# Shaping a nanobody against a DUF4327 protein

The target is a DUF4327 domain-containing protein from *Cyanobacterium aponinum*, and the binder is a nanobody. All structures and outcomes here are computed, with designs judged by prediction rather than by measured affinity.

Target sequence: MPRKQVIHPMVKLQQKVSSLVNSQIISPDDSIGKIALLFGSDWAFLKSELISFGFSMQDPVRDLLVVQKWDD

Starting nanobody: QVQLVETGGGLVQPGGSLRLSCAASGFTFSKTNMGWARQVPGKGLEWVSYINDRGGTLYQDSVKGRFTISRDNAKSTVYLQMNSLKPEDTAVYYCATIKWDSYSGDEYDSWGQGTQVTVSS

A model of the two together, with the target as the first chain:
């Protein structure tokens, strides 16, 4: 019996960012800090999560998109 | 129950204008990020424009300067003003919520039923 699988929040973030890149709303060369406009009120939380995974705000969006495995 | 109802589509000549509206209910609209996507014939679904809960906006390159997204939190409504319309803008336009996830197990994005925009000479 199929059931809904829980997707890791960072995989969900990757999927949404990838769809925006594919639609040319953002560039994979944009810095992670530059896309803060996407997050609105969620930015402070998401920034801290990204830093905890080893990203800096100067890193390009493509570095987020290539991550294969998210470890907590 | 989350509902998103798009209106304002129609047939228009190239160079014309349309204003799409998306009436929202069943959630806290003022805290929700919103977007417009379109299903272009012969292509997949693509994002057109985005507005966050604080009013920040982003646009697809092909619509920059022609389309304007806005929101009215008092009316729980998102708008897309489309000017200088081109035949390649022909599509079904969908309003959607966009949730930037947290570890709280938030739901997937919600979508409206769509409104047809046809730009034809």
């Amino acid at each position: 019996m199929p059931r809904k699988q829980v997707i890791h929040p960072m995989v969900k973030l990757q999927q949404k960012v990838s769809s925006l890149v594919n639609s040319q709303i953002i560039s994979p060369d944009d810095s992670i800090g530059k896309i803060a406009l996407l997050f609105g009120s969620d930015w402070a939380f998401l920034k801290s999560e990204l830093i905890s995974f080893g990203f800096s705000m100067q890193d390009p969006v493509r570095d987020l998109l290539v991550v294969q495995k998210w470890d907590d | 129950q989350v509902q998103l109802v798009e209106t304002g589509g129609g047939l228009v000549q190239p160079g014309g204008s349309l204003r799409l509206s998306c009436a929202a209910s069943g959630f806290t609209f003022s805290k929700t990020n919103m977007g417009w996507a379109r299903q272009v014939p012969g292509k997949g679904l693509e994002w057109v424009s985005y507005i966050n809960d604080r009013g920040g906006t982003l646009y697809q390159d092909s619509v920059k300067g022609r389309f304007t997204i806005s929101r009215d939190n008092a009316k729980s409504t998102v708008y897309l003003q489309m000017n200088s319309l081109k035949p390649e803008d022909t599509a079904v336009y969908y309003c959607a919520t966009i949730k930037w996830d947290s570890y709280s197990g938030d739901e997937y994005d919600s979508w409206g039923q769509g409104t047809q925009v046809t730009v034809s000479s």

Residues are numbered sequentially along each chain, not by an antibody scheme. Every change is made in the binder.

In the starting design, the binder's CDR2 follows the target from Leu37 to Ser41. Framework residue Trp47 lies against the target's Ser19, Leu20, Ser23 and Ile25. CDR3 sets Trp100 among hydrophobic side chains, extends Tyr103 toward the target's Phe45, and forms salt bridges to the target's Lys4 and Lys16.

## The loops around the target's Lys16 and Ser41

What does T32S/K99R do, given that the binder's Thr32 has no lasting contact and its Lys99 makes a backbone hydrogen bond to the target's Lys16? The candidate ranks worse than the start. Neither new residue holds a steady contact, and although some packing appears elsewhere, the binder's Tyr50 loses its hydrogen bond to the target's Leu38 backbone. The bulkier arginine may unsettle CDR3, but the serine could also contribute.

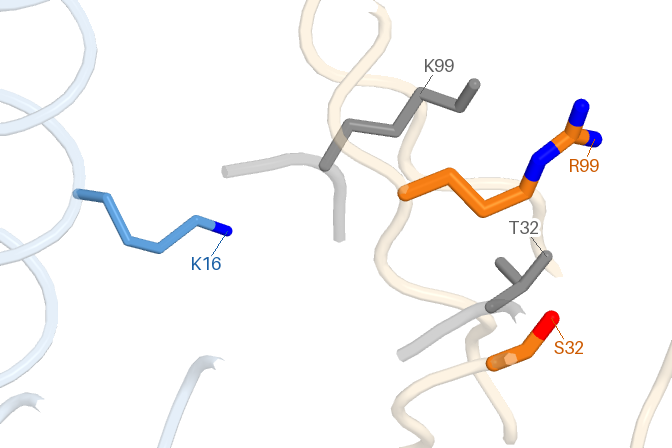
T32S/K99R is shown near the target's Lys16, with old side chains gray, new ones orange and target residues blue. Each close-up shows one of several predicted models, with close polar atoms joined by dashes; the text follows the consensus of the predictions, so the two can differ.

The binder's Asp53 hydrogen-bonds to the target's Ser41, including its backbone, while Tyr103 touches the target's Pro9 and Phe45 and bonds to Glu49. How does D53Y/Y103T fare? It is predicted to diminish binding greatly, and no reliable pose emerges. A large ring plausibly cannot replace the compact carboxylate beside Ser41, though the changes are not tested separately.

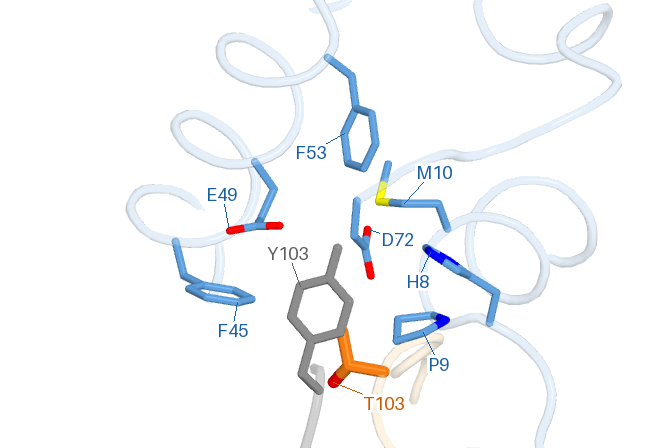
Y103T is overlaid on the earlier pose, near the target's Pro9, Phe45 and Glu49.

The binder's Asn33 only grazes the target's Leu38, Phe39 and Asp42, and Gly56 hardly reaches the target's Leu37. What follows from N33H/G56D? The modelled interaction gets stronger, and this becomes the best design so far. His33 hydrogen-bonds to the target's Phe39 backbone and to Asp42, and Asp56 rests against Leu37, although the binder's Arg54 loses its bond to Ser41. Histidine's polar ring and the added side chain at 56 probably both turn near misses into contacts.

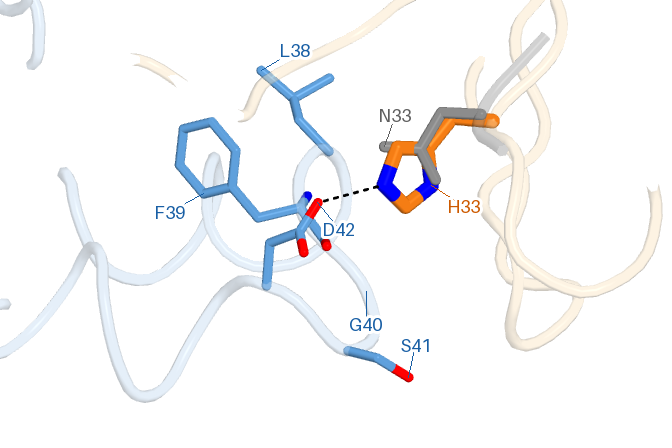
N33H is shown beside the target's Leu38, Phe39 and Asp42.

With the binder's His33 bonded to the target's Phe39 and Asp42, and Tyr103 meeting the target's Pro9, Phe45 and Glu49, what comes of H33Y/Y103W? The candidate ranks far worse than the best design so far and cannot be placed with confidence. Both side chains grow, and tyrosine probably carries its hydroxyl too far out to copy histidine's bonds.

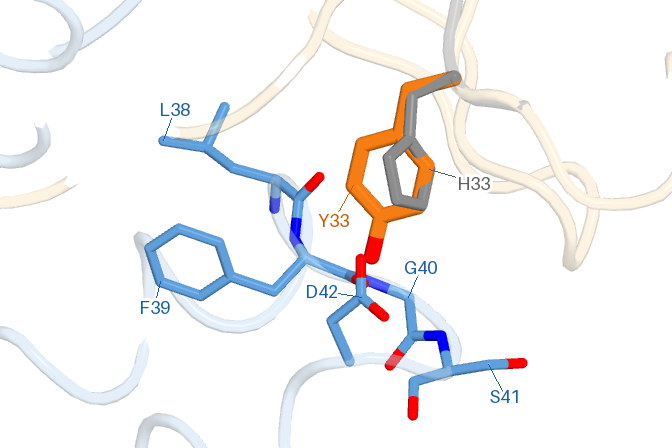
H33Y is overlaid on the earlier pose, beside the target's Phe39 and Asp42.

What about H33F/N52D, which replaces that same histidine along with the binder's Asn52, a residue that bonds to the target's Leu37 backbone and lies against Gly40? The pair is predicted to be very harmful, leaving the pose uncertain. Phenylalanine has no polar side-chain atoms, and aspartate lacks asparagine's hydrogen-bond donor, so either could leave a target partner unsatisfied.

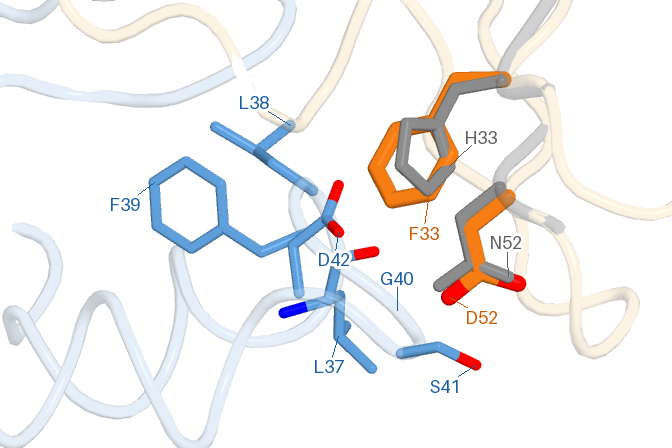
H33F/N52D is overlaid on the earlier pose, along the target's Leu37 to Asp42.

The binder's Asp53 nestles against the target's Ser41, whereas Tyr59 just brushes the target's Gln24 and Ile25. How does D53N/Y59D compare? The modelled interaction gets much weaker, with no dependable pose. Asparagine keeps aspartate's size but may accept hydrogen bonds less well, and losing the ring at 59 could disturb the nanobody's own structure.

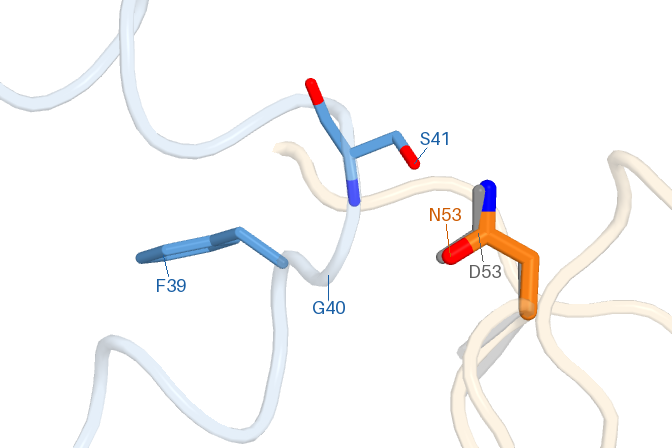
D53N is overlaid on the earlier pose, next to the target's Phe39, Gly40 and Ser41.

## The hydrophobic patch and its rim

The binder's Trp100 contacts the target's Leu13, Lys16, Val17, Leu20, Leu38 and Phe39, and bonds to the Leu38 backbone. What happens when D53L/W100R replaces both it and the aspartate at the target's Ser41? This candidate ranks far worse and finds no convincing position. The likely problem is mismatched chemistry at both sites: a charge enters an oily patch, and an oily side chain faces polar partners.

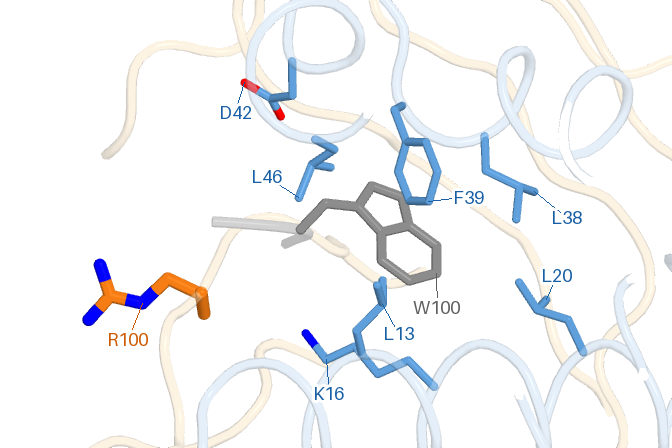
W100R is overlaid on the earlier pose, among the target's Leu13, Lys16, Leu20, Leu38 and Phe39.

The binder's Leu58 covers the target's Ile25, Leu37 and Leu38, close to where Asn52 bonds to the Leu37 backbone. What is the effect of N52D/L58P? Predicted binding diminishes sharply, and the placement is unreliable. Besides the donor lost at 52, proline offers less hydrophobic reach and may distort the strand.

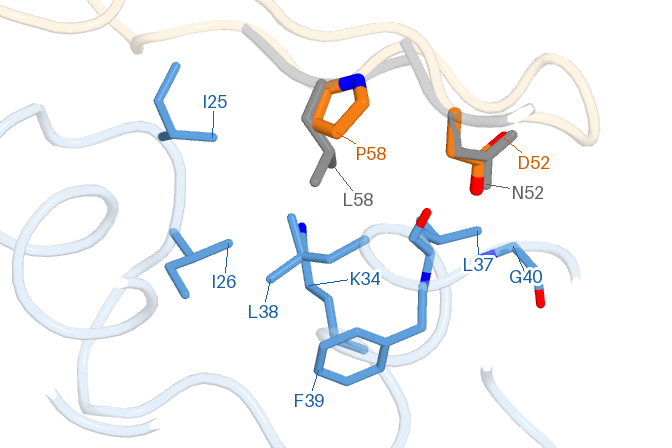
N52D/L58P is overlaid on the earlier pose, near the target's Ile25, Leu37 and Leu38.

How does L58E/W100I fare, replacing the leucine over the target's Ile25 and Leu37 and the tryptophan against the target's Leu13 and Phe39? It is predicted to be very harmful, and the model settles on no trustworthy pose. Glutamate would bring charge onto a nonpolar surface, while isoleucine is probably too small to span tryptophan's site.

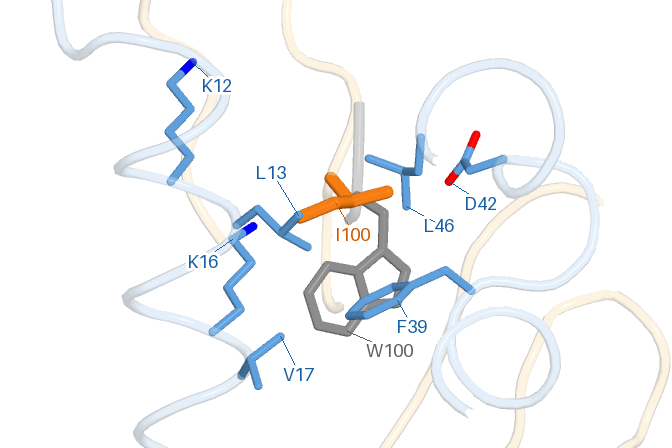
W100I is shown with the target's Leu13, Lys16, Val17 and Phe39.

T32S/H33N trims the binder's noncontacting Thr32 and returns His33, partner of the target's Phe39 and Asp42, to asparagine. Where does it rank? It ranks far worse than the best design so far. Asn33 touches Phe39 and keeps the bond to its backbone, but the bond to Asp42 is gone. That suggests histidine's reach matters, although Ser32 may share responsibility.

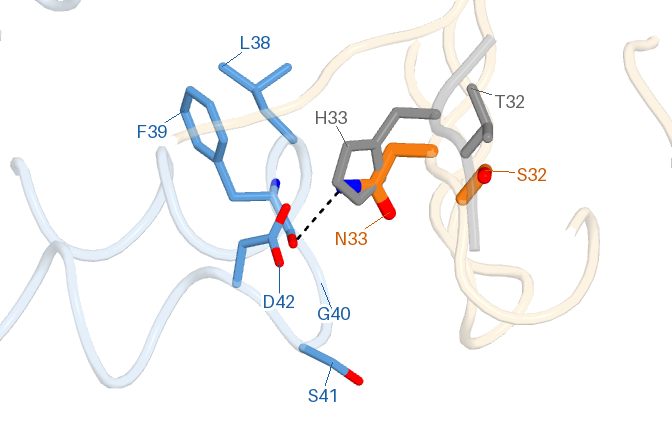
T32S/H33N is shown beside the target's Phe39 and Asp42.

The binder's Asn52 and Asp53 together grip the target's Leu37 backbone, Gly40 and Ser41. What does N52Y/D53P do? The modelled interaction becomes far weaker, and the pose is left in doubt. A bulky ring next to a rigid proline probably disrupts this close polar fit.

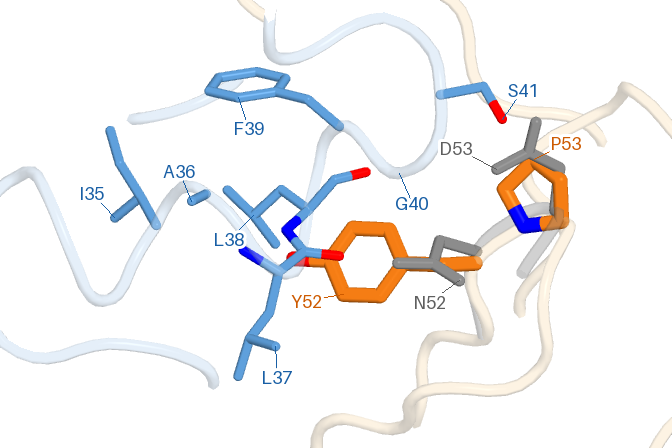
N52Y/D53P is overlaid on the earlier pose, along the target's Leu37 to Ser41.

L58F/Y103V replaces the binder's leucine on the target's Ile25, Leu37 and Leu38, and its tyrosine at the target's Pro9, Phe45 and Glu49. What is the result? It is predicted to boost binding and is carried forward as the best design so far. Phe58 covers the same residues as leucine, while Val103 makes no steady contact. The binder's Arg54 regains its bond to Ser41, and Trp100 gives up its contacts with the target's Leu38 but reaches Leu46. A broader ring at 58 may fill the patch better, though the gain cannot be assigned to either change alone.

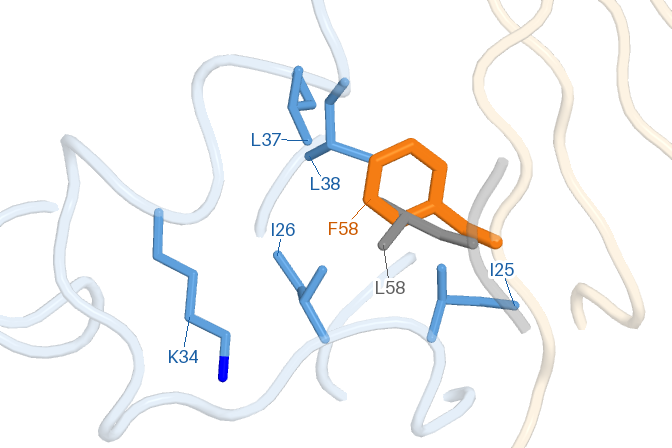
L58F is shown against the target's Ile25, Leu37 and Leu38.

## CDR3 and the target's charged residues

The binder's Ser102 has no stable partner, and Asp109 forms a salt bridge with the target's Lys16. How does S102D/D109N turn out? It ranks far worse, with no credible pose. Neutral asparagine cannot keep the salt bridge, and the new carboxylate at 102 may be repelled by the target's nearby Asp42.

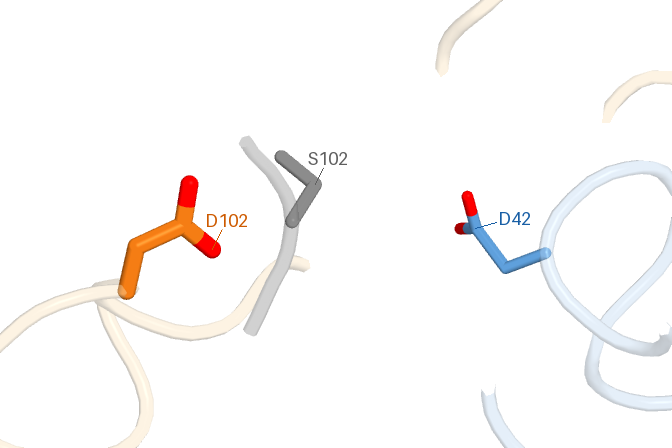
S102D is overlaid on the earlier pose, near the target's Asp42.

By this point the binder's Glu107 only skims the target's Lys12, while Asp109 still pairs with Lys16. What does E107Y/D109E bring? The modelled interaction gets much weaker. Tyr107 lies against both lysines and Glu109 keeps the salt bridge, so the direct contacts do not explain the drop. Subtle displacement may, since the binder's Lys99 trades its backbone bond to Lys16 for a salt bridge with the target's Asp42, and Trp100 loses the target's Val17.

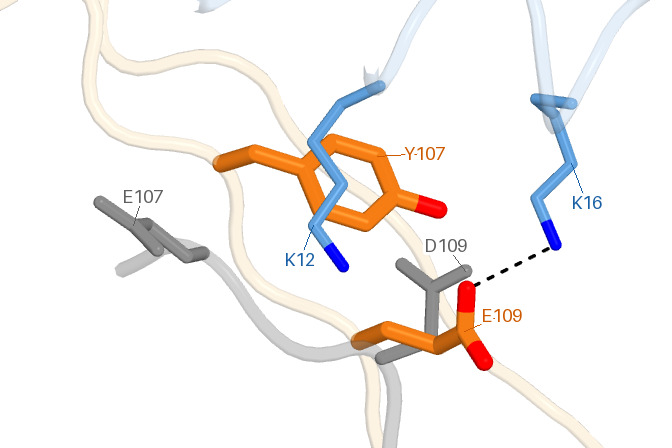
E107Y/D109E is shown by the target's Lys12 and Lys16, with the old binder overlaid on the new pose.

What if S102H/D109W puts rings in place of the binder's unengaged Ser102 and the aspartate paired with the target's Lys16? Binding is predicted to diminish greatly, and no pose is well supported. The charge pair is removed, and the added bulk may crowd CDR3.

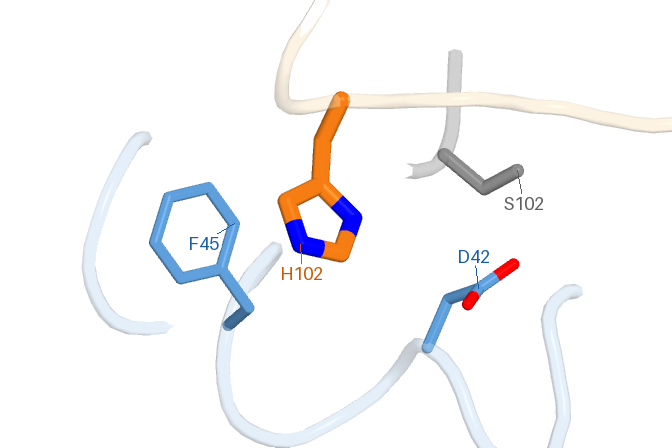
S102H is shown near the target's Asp42 and Phe45.

## CDR2 along the target's Leu37 to Ser41

The binder's Tyr50 leans on the target's Leu38 and bonds to its backbone, while Asp56 touches the target's Leu37. How does Y50F/D56V compare? It ranks worse than the best design so far. Phe50 keeps the packing but has no hydroxyl for the bond, and Val56, though hydrophobic, scarcely meets Leu37. Both losses plausibly loosen CDR2, where Arg54 also drops its bond to the target's Ser41.

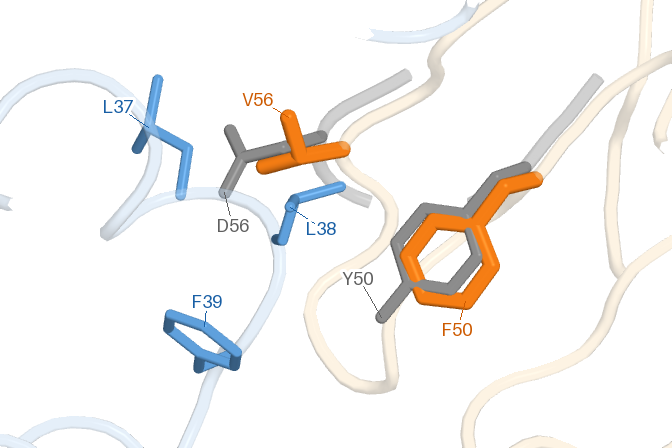
Y50F/D56V is shown beside the target's Leu37, Leu38 and Phe39.

The binder's Asn52 bonds to the target's Leu37 backbone, Arg54 bonds to Ser41, and both touch Gly40. What follows from N52H/R54T? The pair is predicted to be very harmful, and the binder cannot be positioned reliably. Histidine may be too bulky for asparagine's place, and threonine too short for arginine's.

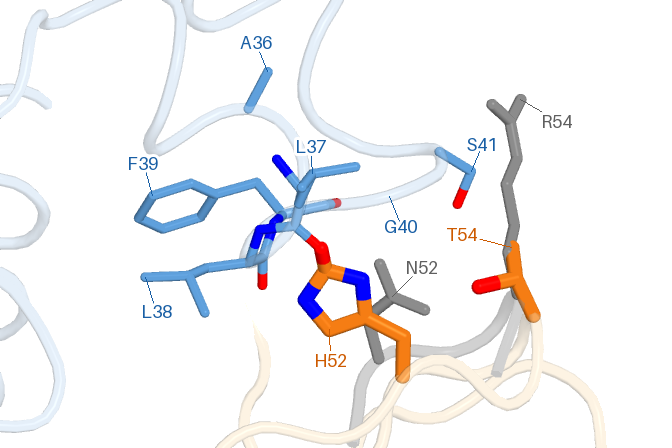
N52H/R54T is shown along the target's Leu37, Gly40 and Ser41.

D53E/Y108F lengthens the binder's aspartate at the target's Ser41 and removes the hydroxyl from Tyr108, which lightly touches the target's Lys4. What happens? The candidate ranks far worse. Glu53 still bonds to Ser41 and now touches Gly40, while Phe108 has no steady contact. However, the pose shifts, the binder's Asn52 leaves Gly40, and Arg54 loses its bond to Ser41. The longer side chain may keep its own bonds at its neighbours' expense.

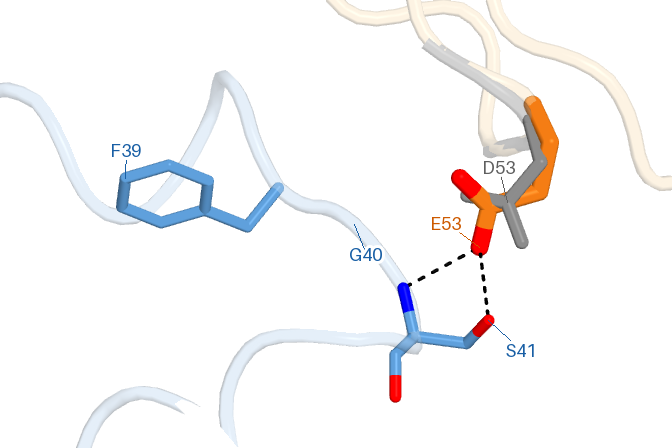
D53E is shown next to the target's Phe39, Gly40 and Ser41.

## The whole interface

The best design overall carries N33H/G56D/L58F/Y103V. It ranks far better than the start, and its interface is predicted with confidence.

Final nanobody: QVQLVETGGGLVQPGGSLRLSCAASGFTFSKTHMGWARQVPGKGLEWVSYINDRGDTFYQDSVKGRFTISRDNAKSTVYLQMNSLKPEDTAVYYCATIKWDSVSGDEYDSWGQGTQVTVSS

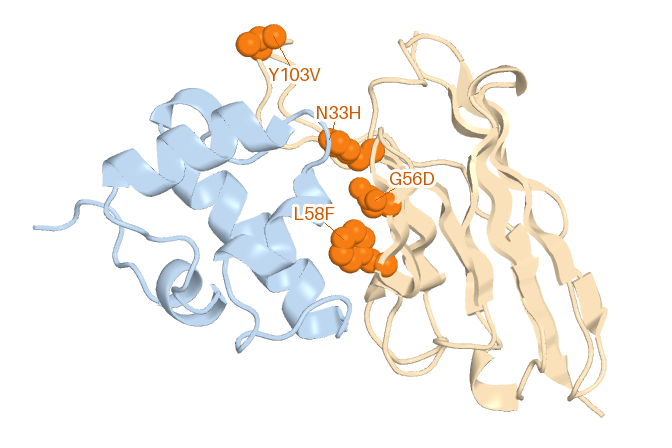
The final complex shows the target in pale blue and the binder in pale orange, with side chains that differ from the start as orange spheres.

## What this target wants

Because changes come in pairs, preferences at single positions are inferences.

The predictions favor broad aromatic side chains on the target's hydrophobic surface. The binder's Trp100 spans Leu13, Val17, Leu20, Phe39 and Leu46, and Phe58 covers Ile25, Leu37 and Leu38. Trp47, never varied, lies over Leu20 and Ile25.

Along the target's Leu37 to Asp42, the predictions favor polar groups of closely matched length. These are the binder's His33 for the Phe39 backbone and Asp42, Tyr50 for the Leu38 backbone, Asn52 for the Leu37 backbone, and Asp53 and Arg54 for Ser41, with Asp56 resting on Leu37. At the target's Lys16, they favor keeping the binder's Lys99 and Asp109. Position 103 can do without a target contact, at least alongside Phe58.

The predictions disfavor charged or smaller residues at binder positions 58 and 100, larger rings at 33, and every tested replacement of Asn52, Asp53 or Asp109. Even swapping aspartate for glutamate calls for caution, since a candidate can keep a hydrogen bond or salt bridge and still rank far worse.